User: How can a small protein satisfy a site where strand backbone needs hydrogen-bond partners and the greasy side chains beside it need shelter from water? The target is a peptidyl-prolyl cis-trans isomerase from a Betaproteobacteria bacterium.

Target sequence: MLIELNPTAAPITVRNFLGYVNDQFYNNTQFHRIEKGFVAQGGWVDLTPAIKNPTRPAITLESTNGLSNLKGTIAMARTDDPNSATSQFYFNLADNLGLDYAQGVRDGYAVFGKIMQGMPVLDAIGQVPIANRYGLATFPATDLIITQVSQTQ

Starting minibinder: DAADAAFDADLDRFFDRYLPGLSAEQREAAKREARELRRRMRRNPYILILPFRSGDGSFLDQVRRAGGVEPVFDLSDPEGREMYREFREIMRRD

Here is the predicted structure of the unmutated complex.
């Protein structure tokens, strides 16, 4: 699967994400949450699955950048604190406009890239069987492992 | 041009070796996608590749049913690691 990052729209988020990529942080991590018709989330647990603690500080939310949580986009996961994103990310499996910034309504989630190639791969990720595993209700029933993330340049 | 002909020749060897089961129509679609992708990737450091692995053999079949013709890399397997390395070399070559 190939992803194009948008450093113009999300310079802080892209810099942070590439920091984790270049540290090999995402290598041999798993998708730990797949909600059909919503999101596929990763960047939290290794193969055992032990939690991988963030190695970089939380970043400022860039959700007002004009990018929408459309199907095939990548965005940062976070807590209820809008400035809490670190290493966790998700792919949008559908057009999730309710995750977008809305002035006076919600802070939203920062989209920072999109799939260039592999929409059928994303569709397949969204259809994997899930089970309650490790206390997580929507964990993939068979491990779905991000083996490496690297720049193609 | 000559660079495009070399790229097409590299892709044909890659598909012959790793994806021989593609129909002629599927191979041409995969080659068109790869050419467009290489054009967009040239001198762009903000493009990332994410190989991933599943223990479920049906995952590749699901990708094909969704119309996907792209390679799926299994990096737990020596052939999958070689396939991935070769693909990256082809896509990166000037």
């Amino acid at each position: 699967m190939l992803i194009e990052l948008n450093p113009t729209a999300a310079p802080i988020t892209v810099r942070n994400f590439l920091g984790y990529v270049n540290d090999q942080f995402y290598n041999n991590t798993q998708f730990h949450r797949i909600e059909k018709g919503f999101v596929a989330q990763g960047g939290w647990v290794d193969l055992t699955p032990a939690i991988k603690n963030p190695t970089r500080p939380a970043i400022t939310l860039e959700s007002t950048n004009g990018l929408s949580n459309l199907k095939g986009t990548i965005a940062m996961a976070r807590t209820d604190d809008p400035n809490s994103a670190t290493s966790q990310f998700y792919f949008n499996l559908a057009d999730n406009l309710g995750l977008d910034y809305a002035q006076g309504v919600r802070d939203g989630y920062a989209v920072f890239g999109k799939i260039m190639q592999g929409m059928p791969v994303l569709d397949a990720i969204g259809q994997v069987p899930i089970a309650n595993r490790y206390g997580l209700a929507t964990f993939p029933a068979t491990d779905l492992i991000i083996t490496q993330v690297s720049q193609t340049q | 041009d000559a660079a495009d002909a070399a790229f097409d020749a590299d892709l044909d060897r890659f598909f012959d070796r790793y994806l021989p089961g593609l129909s002629a129509e599927q191979r041409e679609a995969a080659k068109r996608e790869a050419r467009e992708l290489r054009r967009r990737m040239r001198r762009n450091p903000y493009i990332l590749i994410l190989p991933f692995r599943s223990g479920d053999g049906s995952f590749l079949d699901q990708v094909r049913r969704a119309g996907g013709v792209e390679p799926v890399f299994d990096l737990s397997d020596p052939e999958g690691r070689e396939m991935y390395r070769e693909f990256r070399e082809i896509m990166r070559r000037d």

Advisor: The starting binder lays a strand, Tyr46 to Arg53, between the target's first and last strands and hydrogen-bonds to both. Its helices cover the surface alongside. All structures and outcomes here are computed, with each effect resting on a predicted interface score that no experiment confirms. Each step alters the binder and is compared with the parent sequence, the best design up to that point.

User: What happens with p.Leu48Phe and p.Arg88Gln together?

Advisor: The pair is inferior by the score, and no reliable complex is predicted. In the parent sequence, Leu48 nestles among target Leu5, Phe17, Leu18 and Val149, while Arg88 hydrogen-bonds to the backbone of target Gln151. A ring may crowd that pocket, or glutamine may be too short for the bond, but the effects cannot be separated.

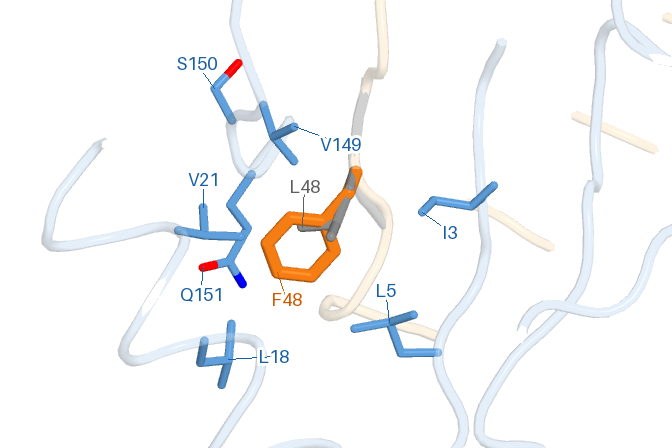
Binder p.Leu48Phe near target Leu5, Leu18 and Val149, with the old side chain gray, the new one orange and target residues blue. Each close-up shows one of several predicted models, with close polar atoms joined by dashes; the discussion ignores those that don't recur across predictions.

User: How does p.Phe59Leu fare?

Advisor: It is about level by the score, so the parent sequence stays. Phe59, on a binder helix, covers target Val121, Ala124 and Ile125, whereas leucine only grazes the last two. A new contact between binder Glu70 and target Pro120 may compensate.

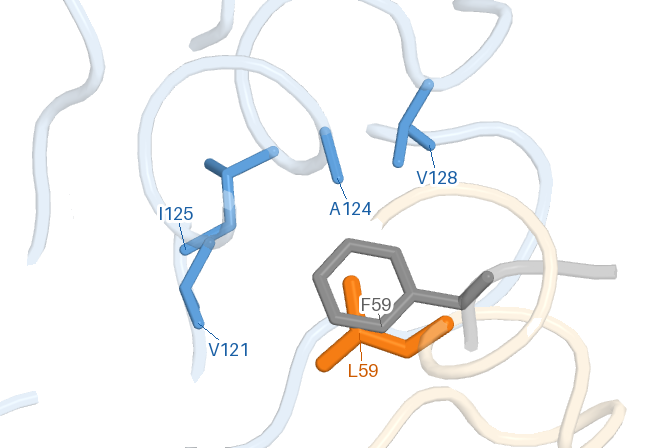
Binder p.Phe59Leu beside target Val121, Ala124 and Ile125.

User: And p.Arg40Phe with p.Arg88His?

Advisor: By the score this is inferior, with no dependable placement of the binder. Arg40 forms a salt bridge with target Glu4 and lies against Met116, though near the like charge of Lys114. Phenylalanine cannot keep that bridge, and histidine may not reach the target backbone as Arg88 does. Either could be responsible.

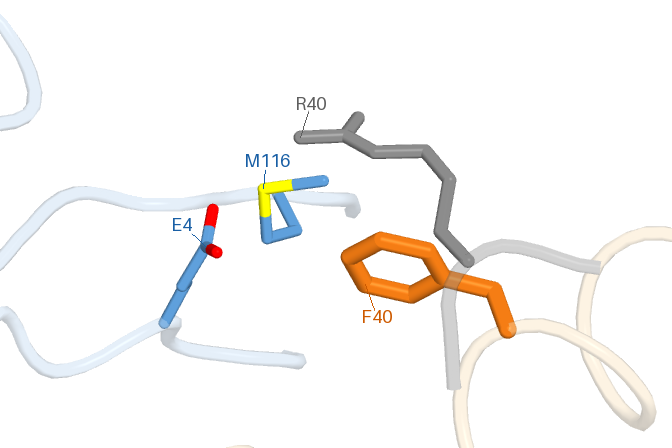
Binder p.Arg40Phe with target Glu4 and Met116.

User: What does p.Ile49Met do?

Advisor: It is superior by the score and enters the parent sequence. Methionine keeps the backbone hydrogen bond to target Ser150 and the contact with Leu2, but gives up Thr152. A flexible, unbranched side chain may settle more easily here, although the contacts do not explain the gain.

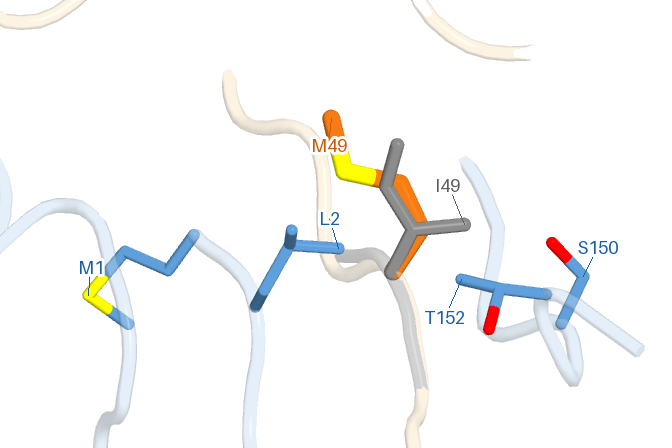
Binder p.Ile49Met among target Leu2, Ser150 and Thr152.

User: What about p.Leu50Asn?

Advisor: The variant is far inferior by the score, and the prediction finds no trustworthy arrangement. Leu50 pairs its backbone with target Met1 and buries its side chain against Ile3, Phe91 and Val149. An amide in that oily pocket would probably shed water without finding replacement partners.

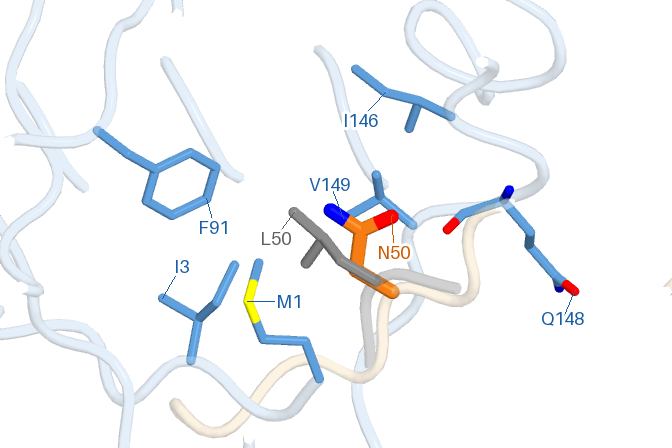
Binder p.Leu50Asn near target Ile3, Phe91 and Val149.

User: How does p.Leu48Ile compare?

Advisor: Isoleucine proves superior by the score and is carried forward. It retains the backbone bond to target Ile3 and now leans on that residue too, staying against Phe17 while leaving Leu5, Leu18 and Val149. Binder Asn44 also gains a hydrogen bond to the backbone of target Leu5. Side chains branched at the beta carbon favor strands, which may matter more here than the lost contacts.

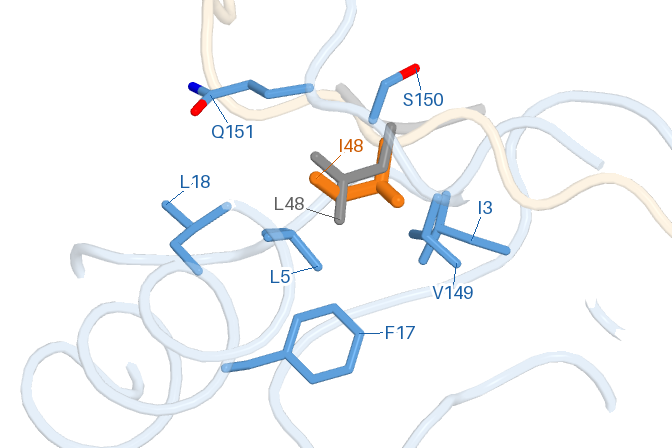
Binder p.Leu48Ile among target Ile3, Leu5, Phe17 and Leu18.

User: What does p.Phe59Leu do in this background?

Advisor: This time it is inferior by the score. Phe59 now reaches target Val128 and Leu144 as well as Ala124 and Ile125, and leucine holds only the latter pair. Binder Glu70 and Phe73 also lose touch with target Gln117. The substitution may cost more because the surrounding contacts have changed.

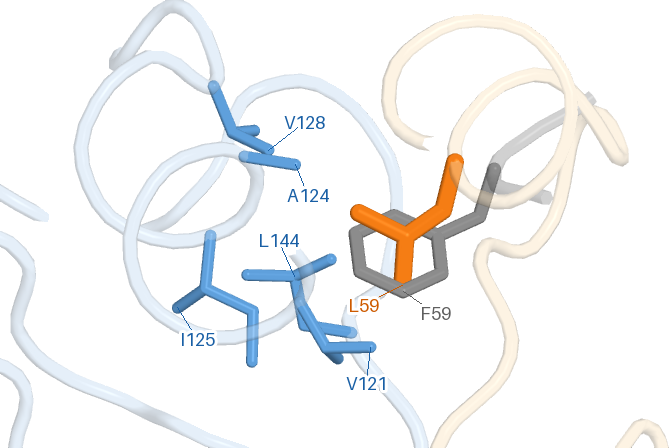
Binder p.Phe59Leu with target Ala124, Ile125, Val128 and Leu144.

User: And p.Leu50Pro?

Advisor: The score is essentially unchanged, and the parent sequence is retained. Leu50 bonds to the backbone of target Met1 and rests against Phe89, Phe91 and Ile146. Proline, which has no backbone NH, only brushes Met1, Thr147 and Gln148. Binder Pro45 meanwhile pairs with target Leu5, so an adjustment along the strand may offset the loss.

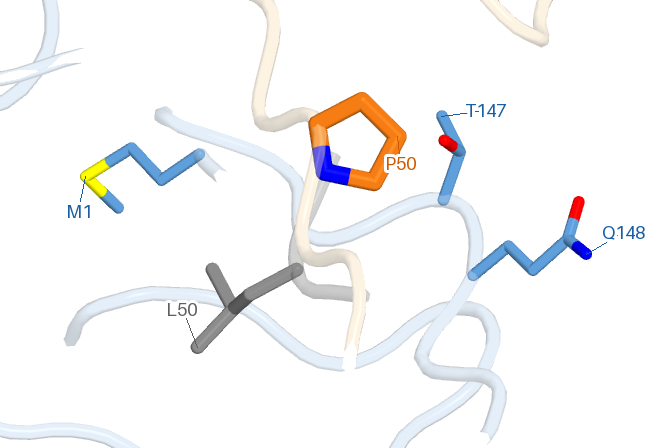
Binder p.Leu50Pro near target Met1, Thr147 and Gln148, with the old binder laid onto the new pose.

User: What comes of p.Arg53Leu plus p.Glu70Trp?

Advisor: Together they are markedly inferior by the score. Leu53 keeps arginine's backbone pairing with target Ile145 but loses its contact with Thr147. Loop residue Glu70 hydrogen-bonds to target Gln117 and the Gly118 backbone, whereas tryptophan merely skims Gln117. Losing those polar bonds is a plausible cost, though neither substitution is tested alone.

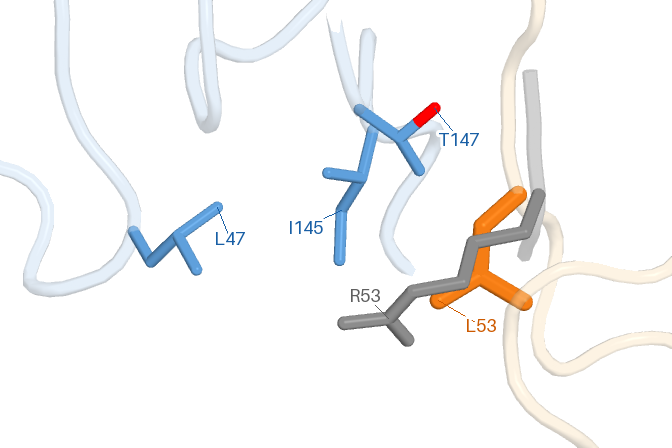
Binder p.Arg53Leu beside target Ile145 and Thr147.

User: How about p.Tyr46Phe with p.Leu50Asn?

Advisor: This combination is superior by the score, and both join the parent sequence. The binder strand slips by one residue, changing its partners. Tyr46 pairs with target Leu5 and touches Pro7 and Leu18, but Phe46 lies against Ile3, Glu4 and Met116 and pairs with Thr152. Asn50 sits outside leucine's pocket, hydrogen-bonding to target Thr147 and the Gln148 backbone.

Binder Ile47 takes over the pocket by target Phe17, and Ile48 moves next to Leu2. The slip probably explains why asparagine is now tolerated, since it has polar partners. Credit cannot go to Phe46 alone, and the background has also gained Ile48 since asparagine's earlier step.

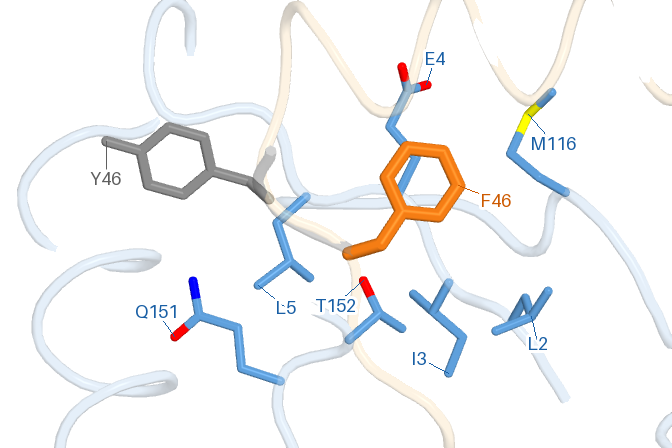
Binder p.Tyr46Phe with target Ile3, Glu4, Leu5, Met116 and Thr152.

User: What is the effect of p.Leu37Tyr and p.Arg53Trp?

Advisor: By the score, the result is far inferior. Both original residues touch the target only lightly. Tyr37 settles against target Leu2 and Met116, while Trp53 covers Val128, Pro129 and Leu144 and bonds to the Thr142 backbone. These added contacts do not account for the decline, and they show that covering more surface need not improve predicted binding.

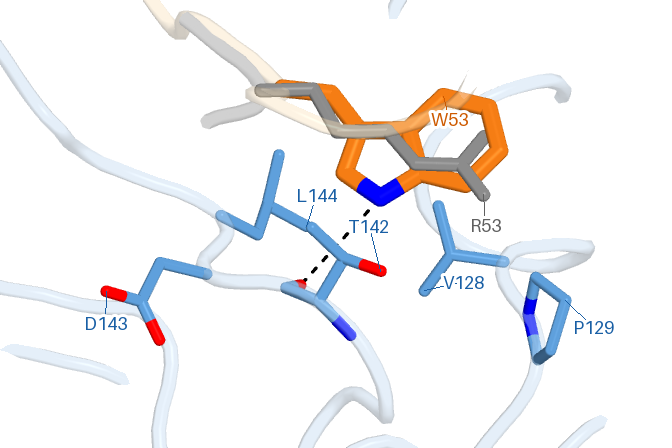
Binder p.Arg53Trp near target Val128, Pro129, Thr142 and Leu144.

User: What does p.Leu75Gln give?

Advisor: It gives a design that is strongly inferior by the score. Either side chain at this loop position only grazes target Gln148, so direct contact explains little. Binder Met49 loses contact with target Met1, and binder Ser54 with target Asp143. Leucine may help organize the binder itself.

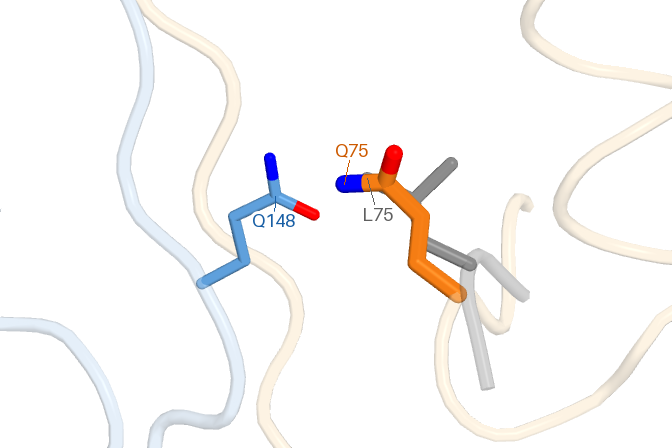
Binder p.Leu75Gln beside target Gln148.

User: And p.Ile47Thr together with p.Ile48Ala?

Advisor: They are far inferior by the score, leaving no credible predicted complex. Ile47 fills the pocket lined by target Ile3, Leu5, Phe17, Val21 and Val149, and Ile48 meets Leu2. Threonine adds polarity and alanine removes bulk, so together they probably strip too much nonpolar surface from the strand.

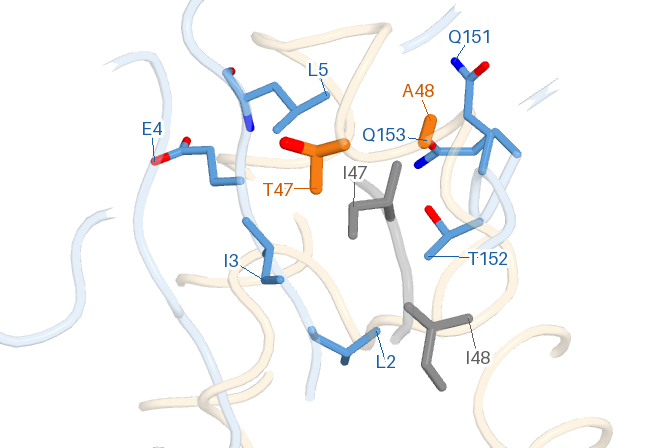
Binder p.Ile47Thr and p.Ile48Ala near target Leu2, Ile3 and Leu5, with the variant laid onto the earlier design's pose.

User: How does p.Phe73Leu turn out?

Advisor: Leucine is inferior by the score, and by a wide margin. Phe73 makes only glancing contact with target Leu2 and Gln117, and leucine makes none consistently. Binder Ile48 also separates from target Leu2, and binder Glu70 from target Gln117. The ring may brace its neighbors, which would explain so large an effect from the periphery.

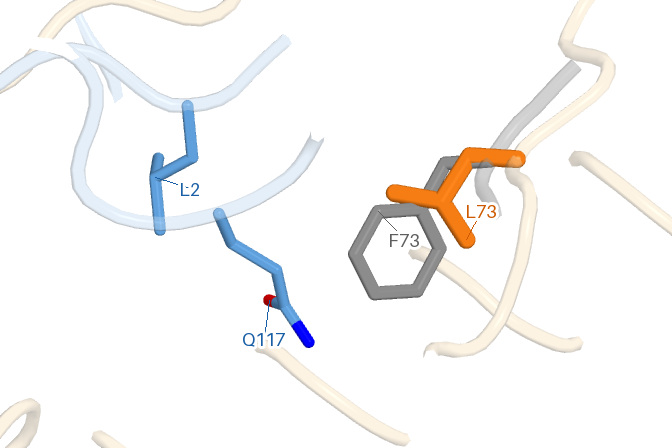
Binder p.Phe73Leu near target Leu2 and Gln117.

User: What happens with p.Phe59Ile and p.Ser76Asp?

Advisor: The pair is superior by the score and becomes part of the parent sequence. Ile59 keeps target Ala124 and Ile125 but loses phenylalanine's reach to Leu144. Ser76 scarcely meets target Thr147, whereas aspartate rests against it and forms a hydrogen bond, and binder Leu75 closes onto target Gln148. A carboxylate suits a threonine hydroxyl, but this step does not isolate its contribution.

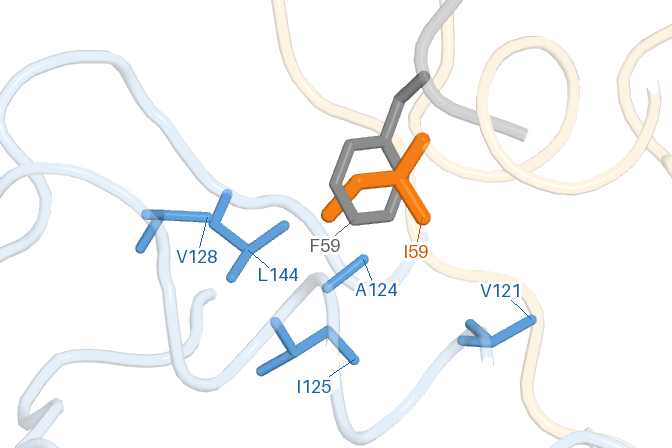
Binder p.Phe59Ile with target Ala124, Ile125 and Leu144.

User: What about p.Ile48Phe with p.Glu70Asp?

Advisor: That variant ranks as inferior by the score. Phe48 keeps target Leu2 and the Ser150 backbone bond but trades Thr152 for Met1, and binder Phe46 loses some of its hold on target Thr152. Asp70 still touches target Gln117 but lacks glutamate's bond to the Gly118 backbone. Either the bulkier ring or the shorter acid could be the cause.

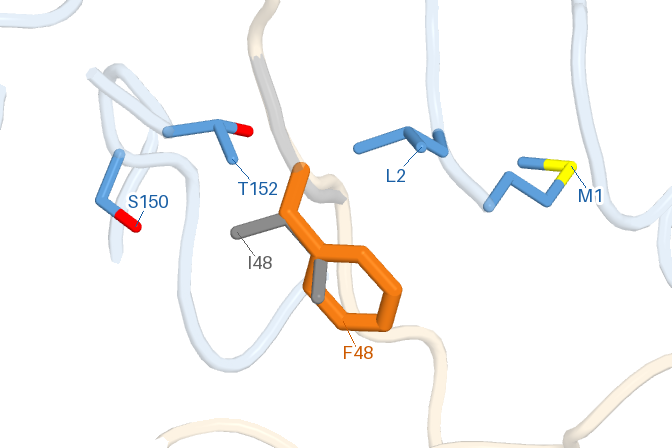
Binder p.Ile48Phe among target Met1, Leu2, Ser150 and Thr152.

User: How do p.Phe46Trp and p.Phe87Leu fare?

Advisor: The score marks them as far inferior. Trp46 preserves the backbone bonds to target Thr152, but its side chain exchanges that residue for Leu2. Phe87, on a binder helix, lightly touches target Leu2 and Gln117, and leucine has no lasting contact. Such modest changes do not explain the drop, though disturbed packing within the binder might.

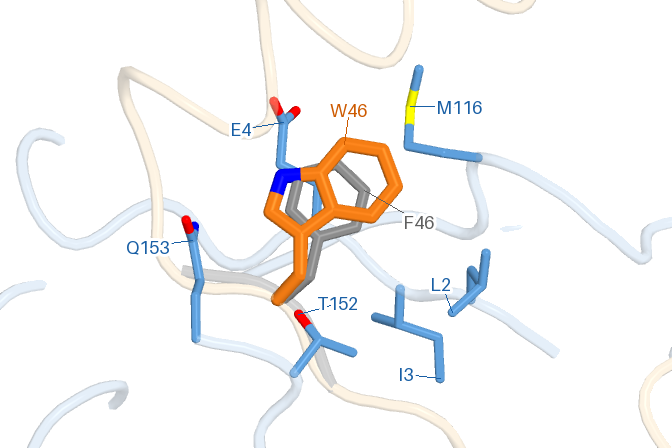
Binder p.Phe46Trp with target Leu2, Glu4, Met116 and Thr152.

User: And p.Phe52Tyr with p.Glu70Gln?

Advisor: These are much inferior by the score, and the binder's position becomes uncertain. Phe52 pairs with the target Ile145 backbone and lies against Thr147, while Glu70 bonds to the target Gly118 backbone. The added hydroxyl may fit poorly, or the lost charge may weaken the loop's hold, but no reliable structure distinguishes these possibilities.

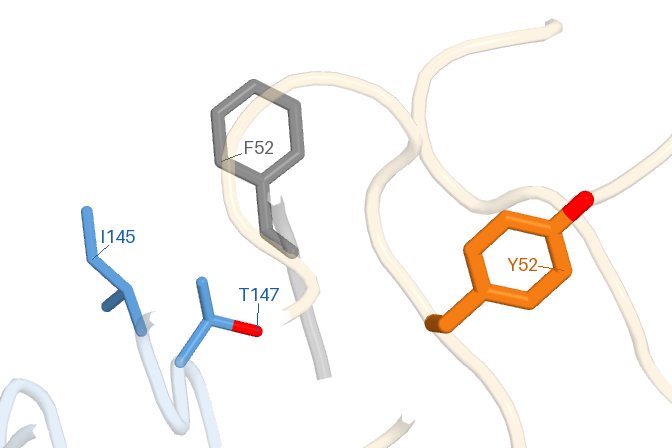
Binder p.Phe52Tyr beside target Ile145 and Thr147, with the variant laid onto the earlier design's pose.

User: Which design is best overall, and what does this target want?

Advisor: The best carries p.Tyr46Phe, p.Leu48Ile, p.Ile49Met, p.Leu50Asn, p.Phe59Ile and p.Ser76Asp. It is far superior to the start by the score, with a confidently predicted interface.

Final sequence: DAADAAFDADLDRFFDRYLPGLSAEQREAAKREARELRRRMRRNPFIIMNPFRSGDGSILDQVRRAGGVEPVFDLDDPEGREMYREFREIMRRD

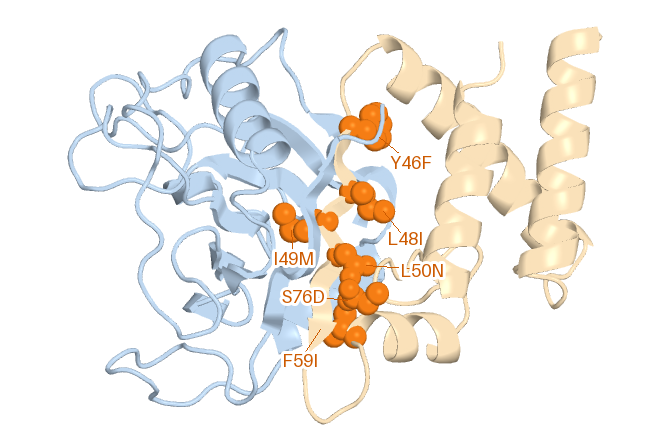
The final complex, with the target pale blue, the binder pale orange and side chains that differ from the start as orange spheres.

The predictions favor a binder strand that pairs its backbone with both terminal strands of the target and matches each side chain to its surroundings. Binder Phe46 covers target Met116, Ile47 fills the Phe17 pocket, Ile48 meets Leu2, Met49 occupies the pocket by Phe89 and Phe91, and Phe52 lies against Thr147. Polar groups suit binder positions 50 and 76, where asparagine and aspartate bond to target Thr147.

Around the strand, the favored design keeps a nonpolar residue at binder position 59 against target Ala124 and Ile125, binder Arg40 opposite target Glu4, and binder Glu70 within reach of the target Gly118 backbone. The predictions argue against polar groups in the greasy pockets and against replacing binder Phe73 or Leu75 just because they touch little. Variants with larger rings at binder positions 46, 48 and 53 also fare poorly, though always alongside another substitution. All these preferences depend on how the strand lines up, because a slip of one residue changes the chemistry each position needs.